# Worked Example: Refining a Minibinder Against a PadR-Family Regulator

The target was a DNA-binding transcriptional regulator of the PadR family from Cytophagales; the chain shown may be one domain of it.

Target sequence: MYIRFMNSTELLKGTLTTILLKLLDENGKMYGYELTQKVKELSDNKILIKEGSLYPALHKLLSDGLVEVETVNVGKRIRKYYSITKQGQERKIALYNELSEFIKTIQHIVFPHQKASFL

The site combined two kinds of surface. Target residues R77, I78, R79 and K80 formed a strongly basic strand with one hydrophobic residue in it, and K76 sat in the loop just before. Beside it lay a helical surface with a groove lined by G32, Y33, T36, K50, E51, L54 and Y55, with P56 and H59 further along.

The binder was a 92-residue minibinder. In its starting model, acidic residues D9, E15, D16 and D38 faced the basic strand, while L41, M39 and I89 covered the helical surface. Structures and binding outcomes alike were computed here, and nothing was measured. Each mutant was compared with the incumbent, the best design so far.

Starting binder sequence: MKILDDDNDLTEEAEDAVIADLKRLAGLPEDTEALVYDMNLDADENVVYQLAVRVVEDPEKAYGMRIYETEDGDYSVALRPLTEEEKEIYFQ

The two are predicted to dock like this:
Amino acid sequence: MYIRFMNSTELLKGTLTTILLKLLDENGKMYGYELTQKVKELSDNKILIKEGSLYPALHKLLSDGLVEVETVNVGKRIRKYYSITKQGQERKIALYNELSEFIKTIQHIVFPHQKASFL
Amino acid sequence: MKILDDDNDLTEEAEDAVIADLKRLAGLPEDTEALVYDMNLDADENVVYQLAVRVVEDPEKAYGMRIYETEDGDYSVALRPLTEEEKEIYFQ
């Protein structure tokens, strides 16, 4: 549907961060429009990332050294392209493991009578 | 006129027009030097493009600009001043 902020949830922030690192690792350098388009495509048009979510997340990734940015001129405009760093690739793998374990835990708590059908 | 090209980028004509509109709306002289950042995202309703702009000689003057497509195939723009947090995020 869309990404929305929940009170005090680090999971929501980690989820967007994980998605951005995945896209940059798989596709190489990308700019804001490309990132939002790819998320929209992969989510079957259910997730629209807005500027108030995207750029703060990219800013955090940049500050943490998980991505890097280069600027290019497009006409009279300056465009920022983001790339994953080696540290970002390592963090992506850790985030995958954390998310996988969280999903298993939540599934066990919420659906205790259901077999573990998706992992 | 034609606002976006086939790659969803501003045409040269639209870019020049939008920068002139920014100066007019912000009360800036025509010869003001500005850094124009491409902040485009997937459109929200009628917004077809987004920019962030900072005045070179007065960096405290910084704006977000949204470009809308009108029914007659022209465009309109909305300009707002950026917060200090937005300046840090957008111009780093």
């Amino acid at each position: 549907m869309y990404i929305r902020f929940m009170n005090s949830t680090e999971l929501l922030k980690g989820t967007l961060t994980t998605i951005l690192l995945k896209l940059l690792d798989e596709n190489g350098k990308m700019y804001g429009y490309e990132l939002t388009q790819k998320v929209k495509e992969l989510s079957d048009n259910k997730i629209l990332i807005k500027e108030g979510s995207l750029y703060p997340a990219l800013h955090k990734l940049l500050s943490d050294g998980l991505v890097e940015v280069e600027t290019v001129n497009v006409g009279k405009r300056i465009r920022k392209y983001y790339s994953i760093t080696k540290q970002g690739q390592e963090r992506k793998i850790a985030l995958y493991n954390e998310l996988s374990e969280f999903i298993k835990t939540i599934q066990h708590i919420v659906f205790p009578h259901q077999k573990a059908s998706f992992l | 006129m034609k606002i976006l090209d086939d790659d969803n980028d501003l045409t040269e004509e639209a870019e020049d027009a939008v920068i002139a509109d920014l100066k007019r709306l912000a009360g800036l002289p025509e010869d003001t030097e500005a850094l124009v950042y491409d902040m485009n995202l997937d459109a929200d309703e009628n917004v077809v493009y987004q920019l962030a702009v900072r005045v070179v000689e007065d960096p405290e003057k910084a704006y977000g600009m949204r470009i809308y497509e009108t029914e007659d195939g022209d465009y309109s723009v909305a300009l707002r001043p950026l917060t200090e947090e937005e300046k840090e995020i957008y111009f780093q």

Mutant 1. The swaps were D to E at position 9, Y to F at position 37, D to P at position 42 and Q to E at position 92. With them in place, the binder plausibly bound the target about as well as before, by the model's estimate, and the incumbent stayed. E9 kept the salt bridges of D9 with the target's R77 and R79, and F37 still lay against I78 and K80. P42 gave up a hydrogen bond to Q37 and a salt bridge with K40, touching Y33 instead, while E92 lost the contacts of Q92 with H59 and K80. The two conservative swaps may have preserved enough of the interface to offset the losses.

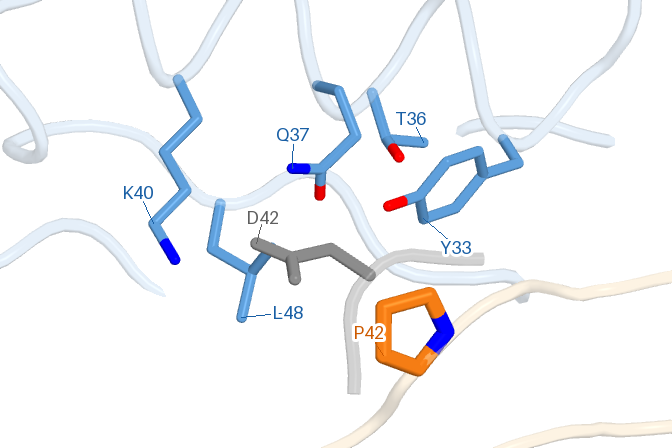
D to P at position 42, with the old side chain in gray, the new one in orange and target residues Y33, T36, Q37, K40 and L48 in blue. Only one of the repeated predictions is pictured each time, with dashes for its possible hydrogen bonds; some don't hold up in repeat predictions, and the text doesn't count them.

Mutant 2. The swaps were E to R at position 15, L to Y at position 41, R to I at position 80 and F to L at position 91. The predicted affinity of this variant, set against the incumbent, came out far behind, and the incumbent stayed. The model settled on no reliable bound arrangement, so there were no new contacts to read. In the incumbent, E15 had bonded to K76 and R77, L41 had filled the helical groove, and R80 had paired with the target's E51. A likely contributor was charge: R15 would have placed a positive group beside two others.

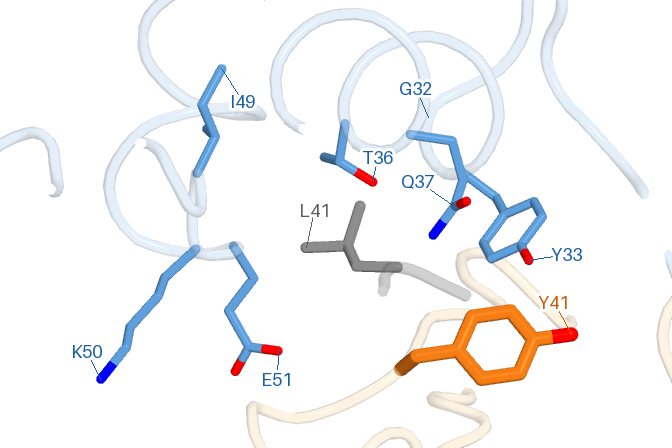
L to Y at position 41, laid onto the earlier design's pose, with target residues G32, Y33, T36, Q37, I49, K50 and E51.

Mutant 3. The swaps were I to G at position 19 and Y to R at position 49. The modelled consequence for complex formation was a large loss, and the incumbent was kept. Y49, on the binder's second strand, had hydrogen-bonded to R77 and lain against it; R49 only grazed Y31. The whole pose shifted, and M39 lost its contact with Y55. Position 19 had no steady contact before or after. An arginine is probably a poor neighbor for the basic R77, though the swap at 19 cannot be excluded as a cause.

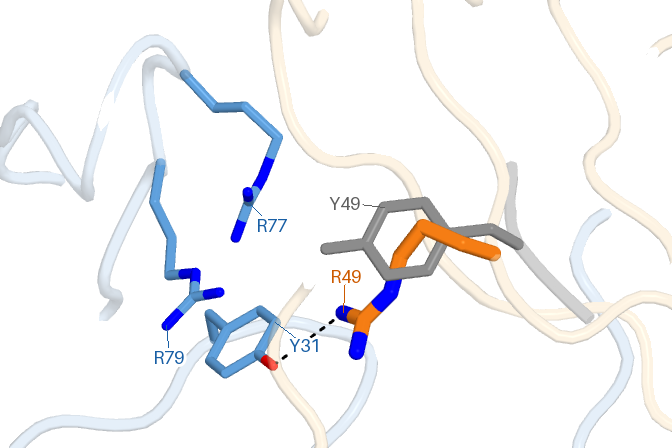
Y to R at position 49, with target residues Y31, R77 and R79.

Mutant 4. The swaps were Y to F at position 37 and F to Y at position 91. In the prediction the pair seemed to hurt, and the incumbent held its place. F37 kept the contacts of Y37 with I78 and K80, and position 91 lost only a slight touch on K80. Elsewhere, D9 lost its salt bridge with R77, and L41 drew away from T36 and K50. Neither swapped residue's own contacts account for the result.

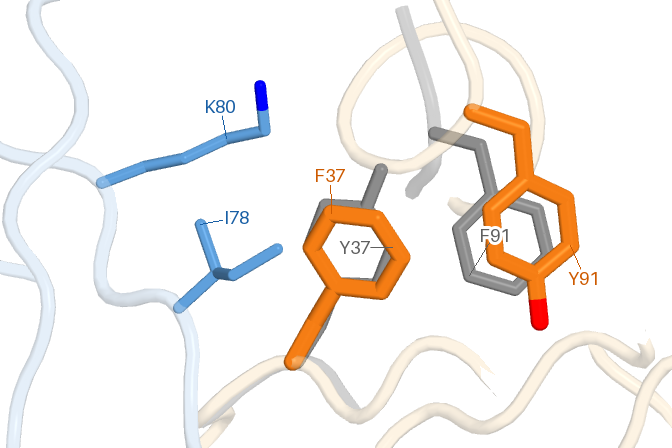
Y to F at position 37 and F to Y at position 91, with target residues I78 and K80.

Mutant 5. Here Y went to Q at position 49 and E to M at position 88. Binding to the target dropped, per the model, and the incumbent was retained. Q49 made no steady contact, so the hydrogen bond and packing that Y49 had given R77 were gone. Position 88 brushed H59 in both versions. The likely reason is that glutamine lacks the aromatic ring that had rested on R77, though L41 also lost contact with G32 and T36.

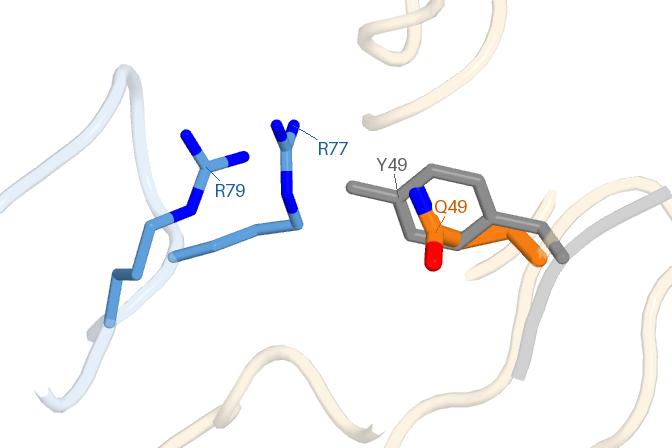
Y to Q at position 49, with target residues R77 and R79.

Mutant 6. The swaps were N to V at position 8, D to W at position 9, L to H at position 41 and I to S at position 89. From what the model said, this set likely diminished binding severely, so the incumbent remained. No dependable pose emerged. The incumbent's N8 had hydrogen-bonded to Y33, D9 had paired with R77 and R79, and I89 had covered Y55, P56 and H59. Serine is small and polar, so it was probably a weak substitute for isoleucine there, but four swaps at once leave the blame shared.

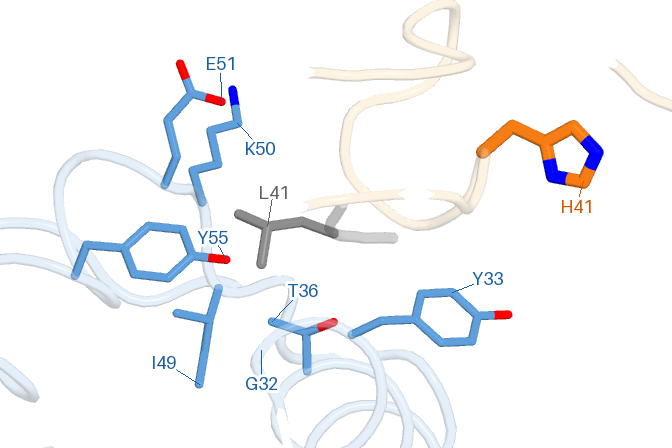
L to H at position 41, laid onto the earlier design's pose, with target residues G32, Y33, T36, I49, K50, E51 and Y55.

Mutant 7. The swaps were L to I at position 10, D to N at position 38, M to L at position 39 and F to I at position 91. With these in place, the binder plausibly bound the target much worse, according to the prediction, and was set aside. Again the model found no trustworthy arrangement. D38 had formed a salt bridge with R79 as well as backbone bonds to I78. Asparagine carries no charge, so losing that attraction may have contributed, alongside the three hydrophobic exchanges.

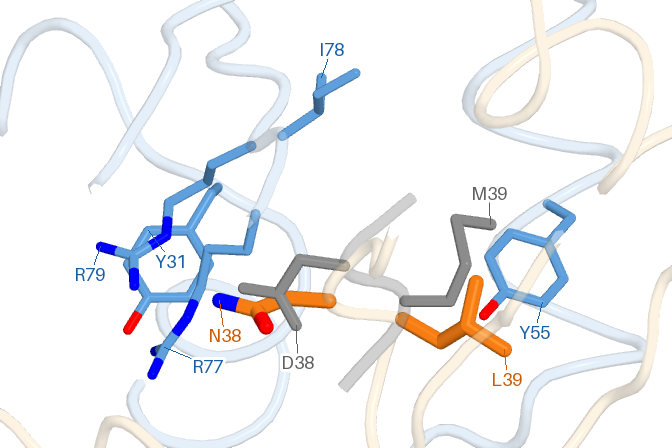
D to N at position 38 and M to L at position 39, with target residues Y31, Y55, R77, I78 and R79.

Mutant 8. The swaps were L to R at position 41 and E to Q at position 88. The predicted affinity, set against the incumbent, came out even, and the incumbent stayed. R41 left most of the helical groove, rested on Y33 and came near R79, a residue of like charge. D42 also lost its salt bridge with K40, while D38 gained one with R77. The contacts do not clearly explain why so large a change at position 41 cost so little.

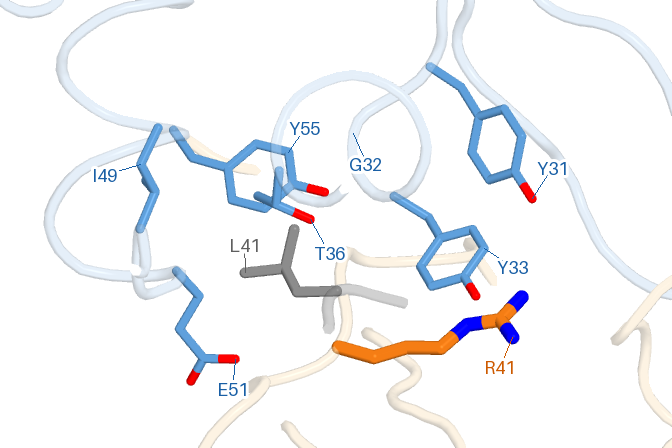
L to R at position 41, with target residues Y31, G32, Y33, T36, I49, E51 and Y55.

Mutant 9. The swaps were L to Y at position 35, Y to V at position 37, L to P at position 41 and R to N at position 66. The computed consequence for complex formation was a heavy loss, leaving the incumbent unchanged. The model offered no reliable pose. Previously L35 and Y37 had covered I78, and R66 had formed a salt bridge with the target's E51. Asparagine has no charge to offer E51, which may be part of the reason, although no single swap was isolated.

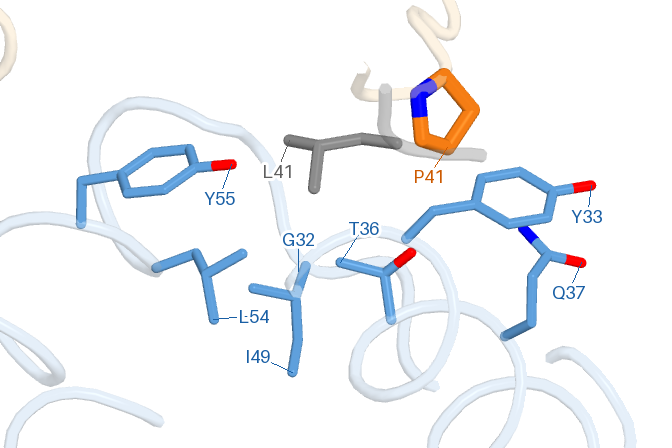
L to P at position 41, with target residues G32, Y33, T36, Q37, I49, L54 and Y55.

Mutant 10. The swaps were N to L at position 8, E to Q at position 15, I to S at position 89 and Q to W at position 92. Together they seemed, in the model, to hurt badly, and the incumbent was kept. No bound arrangement could be relied on. E15 had met K76 and R77 with a negative charge, which the neutral glutamine would lack; that loss probably mattered, but the swaps at 8, 89 and 92 could have mattered too.

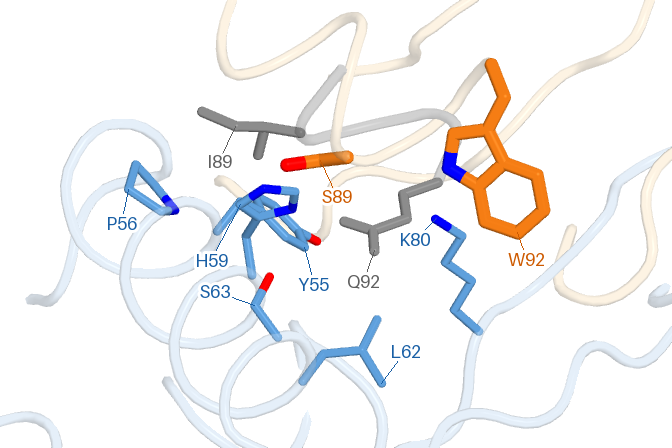
I to S at position 89 and Q to W at position 92, laid onto the earlier design's pose, with target residues Y55, P56, H59, L62, S63 and K80.

Mutant 11. The swaps were Y to H at position 37, M to G at position 39, L to H at position 41 and E to S at position 88. Binding to the target dropped sharply, per the model, and the incumbent stood. This time a pose was available. H37 still lay against I78 and K80, but G39 lost the contact of M39 with Y55, and H41 only skimmed Y33 and E51. Glycine has no side chain with which to cover Y55, a plausible share of the cost.

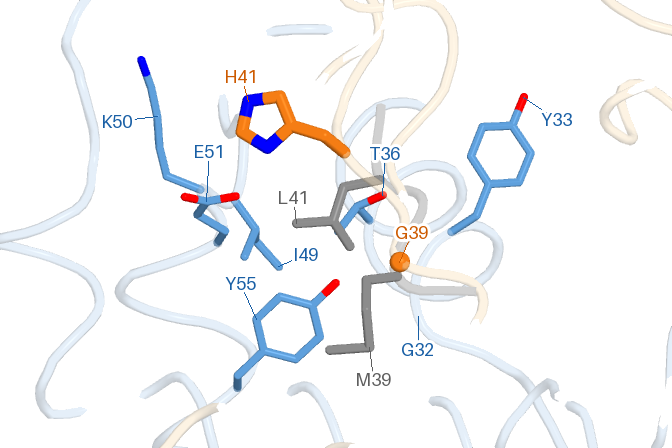
L to H at position 41 and M to G at position 39, with target residues G32, Y33, T36, I49, K50, E51 and Y55.

Mutant 12. The swaps were N to M at position 40 and F to Q at position 91. From what the model said, they likely diminished binding, and the incumbent remained. M40 spread over G32, T36, K50, E51, L54 and Y55, the very residues L41 had covered, while L41 lost G32 and T36 and moved onto Y33. The backbone bond between N40 and Y33 also disappeared. The bulky methionine seems to have taken over its neighbor's role without adding to it.

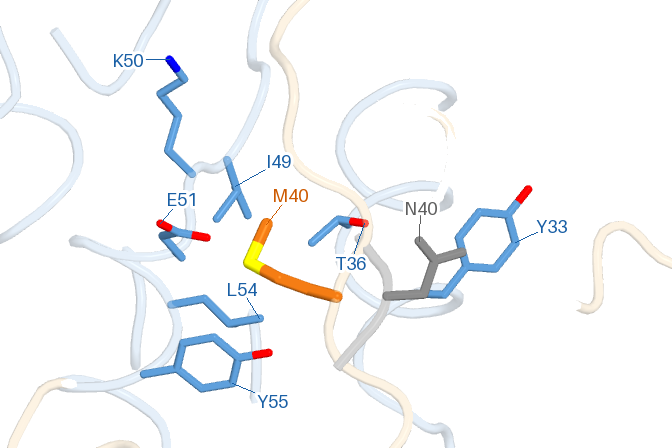
N to M at position 40, with target residues Y33, T36, I49, K50, E51, L54 and Y55.

Mutant 13. The swaps were L to M at position 41 and D to E at position 44. With both in place, the binder plausibly bound the target the same, as predicted, so the incumbent was not replaced. M41 kept every contact of L41 except G32, and E44 kept the salt bridge with K50. Both swaps preserved the character of the side chain, which probably explains the small effect.

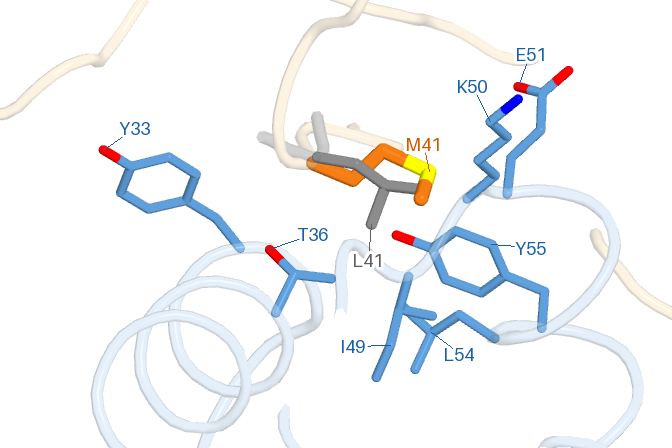
L to M at position 41, with target residues Y33, T36, I49, K50, E51, L54 and Y55.

Mutant 14. The swaps were D to Q at position 9 and Q to Y at position 50. The modelled affinity, set against the incumbent, came out even, and the incumbent stayed. Q9 exchanged salt bridges with R77 and R79 for hydrogen bonds to Y31 and R79. Y50 rested on E51, but neighboring Y49 lost its contacts with R77. Gains and losses may simply have balanced.

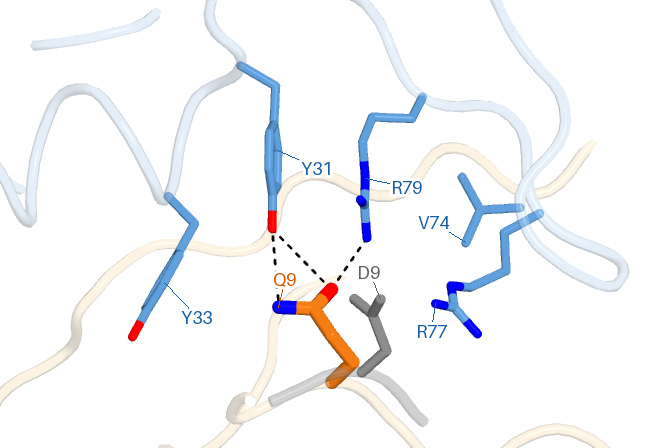
D to Q at position 9, with target residues Y31, Y33, V74, R77 and R79.

Mutant 15. The swaps were L to V at position 41 and M to Q at position 65. The predicted consequence for complex formation was a gain, and this mutant became the incumbent. V41 kept T36, K50 and E51 but gave up G32, L54 and Y55. Around it, the backbone of N40 gained a hydrogen bond to Y55, D42 came against T36, and L51 reached R77. The smaller valine may have let its neighbors sit closer. Position 65 touched nothing on the target in either version, and its share is unknown.

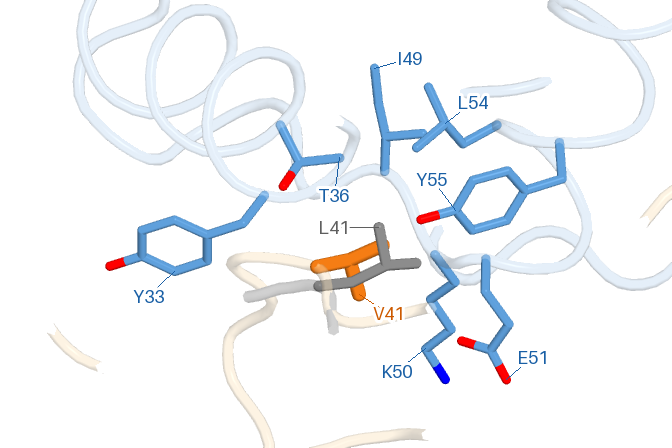
L to V at position 41, with target residues Y33, T36, I49, K50, E51, L54 and Y55.

Mutant 16. Built on that new incumbent, this one carried D to A at position 42 and Q to M at position 50. The swaps seemed, by the model's reckoning, to hurt badly, and the incumbent stayed. No reliable pose was found. D42 had touched Y33, T36 and Q37 and paired with K40, while Q50 had hydrogen-bonded to E51. Alanine cannot pair with K40, but neither could the proline of mutant 1, which carried no net penalty, so the contacts leave the size of this loss unexplained.

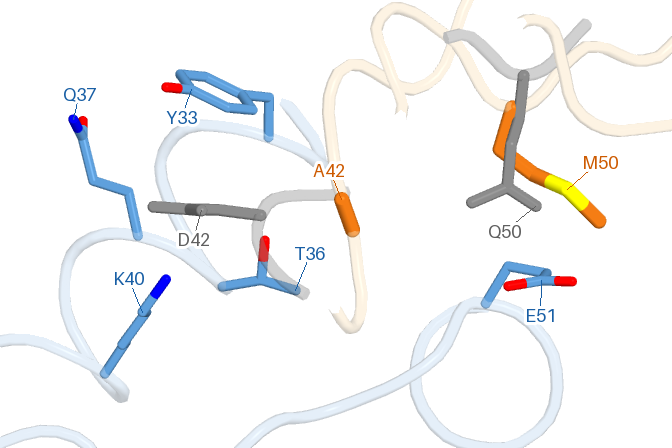
D to A at position 42 and Q to M at position 50, laid onto the earlier design's pose, with target residues Y33, T36, Q37, K40 and E51.

Mutant 17. The swaps were A to G at position 43, P to E at position 59, S to R at position 76 and Q to N at position 92. Binding to the target rose, per the model, and all four were carried forward in a new incumbent. G43 lightly touched T36, L48, I49 and K50, where A43 had grazed only K40. N92 gave up the packing of Q92 on H59 and its backbone bond to K80, keeping faint contact with L62 and K80. D44 now rested on K50, though near the like-charged E51. Positions 59 and 76 had no steady contact at any stage. The contacts do not show which swap helped.

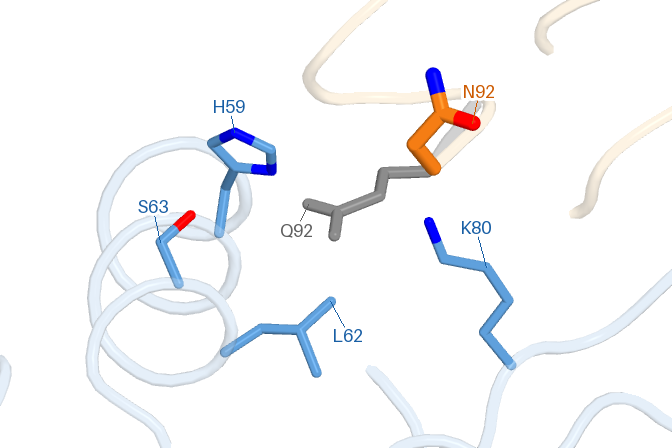
Q to N at position 92, with target residues H59, L62, S63 and K80.

The last incumbent, mutant 17, was the best design overall, and its predicted binding was far better than that of the start. It carried six swaps: L to V at 41, A to G at 43, P to E at 59, M to Q at 65, S to R at 76 and Q to N at 92.

Final binder sequence: MKILDDDNDLTEEAEDAVIADLKRLAGLPEDTEALVYDMNVDGDENVVYQLAVRVVEDEEKAYGQRIYETEDGDYRVALRPLTEEEKEIYFN

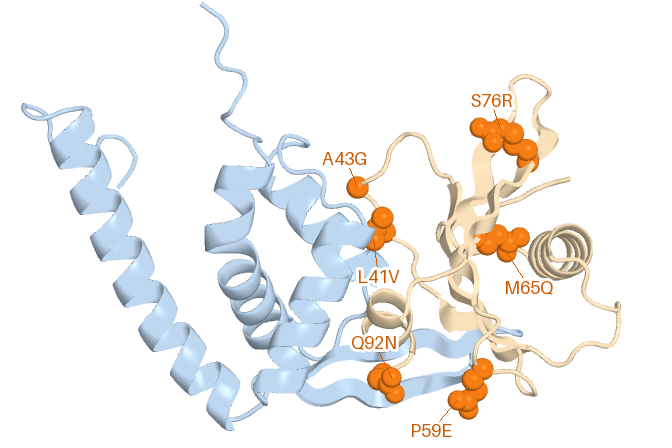
The whole final complex, with the target in pale blue, the binder in pale orange and the side chains that differ from the start as orange spheres.

What this target wants from a binder

The predictions favor acidic side chains against the basic strand. In the final model D9, E15, D16 and D38 all paired with K76, R77 or R79. Position 9 had latitude, since E and Q each appeared in mutants that broke even. Losing the charge at 15 or 38 occurred only in large predicted losses, always alongside other swaps. Y49 also looked worth keeping on R77: both R and Q there accompanied losses.

Against the helical surface, the predictions favor hydrophobic side chains of fitting size. V at position 41 came with a gain and M with no change; R was also tolerated, while Y, H and P appeared only in mutants that fell far behind. I89 over Y55, P56 and H59, and M39 over Y55, also look worth preserving. Among the polar positions, N8 beside Y33, N40 beside Y33 and Y55, and R66 opposite E51 were best left alone, though none was tested by itself.

What to avoid, then, is positive charge beside R77, small or polar replacements at 39 and 89, and a bulky hydrophobe at 40. Positions 42 and 92 are less settled, since their outcomes varied with the replacement and its companions. Swaps away from the interface, at 59, 65 and 76, came along with the gains, but whether they contributed remains open.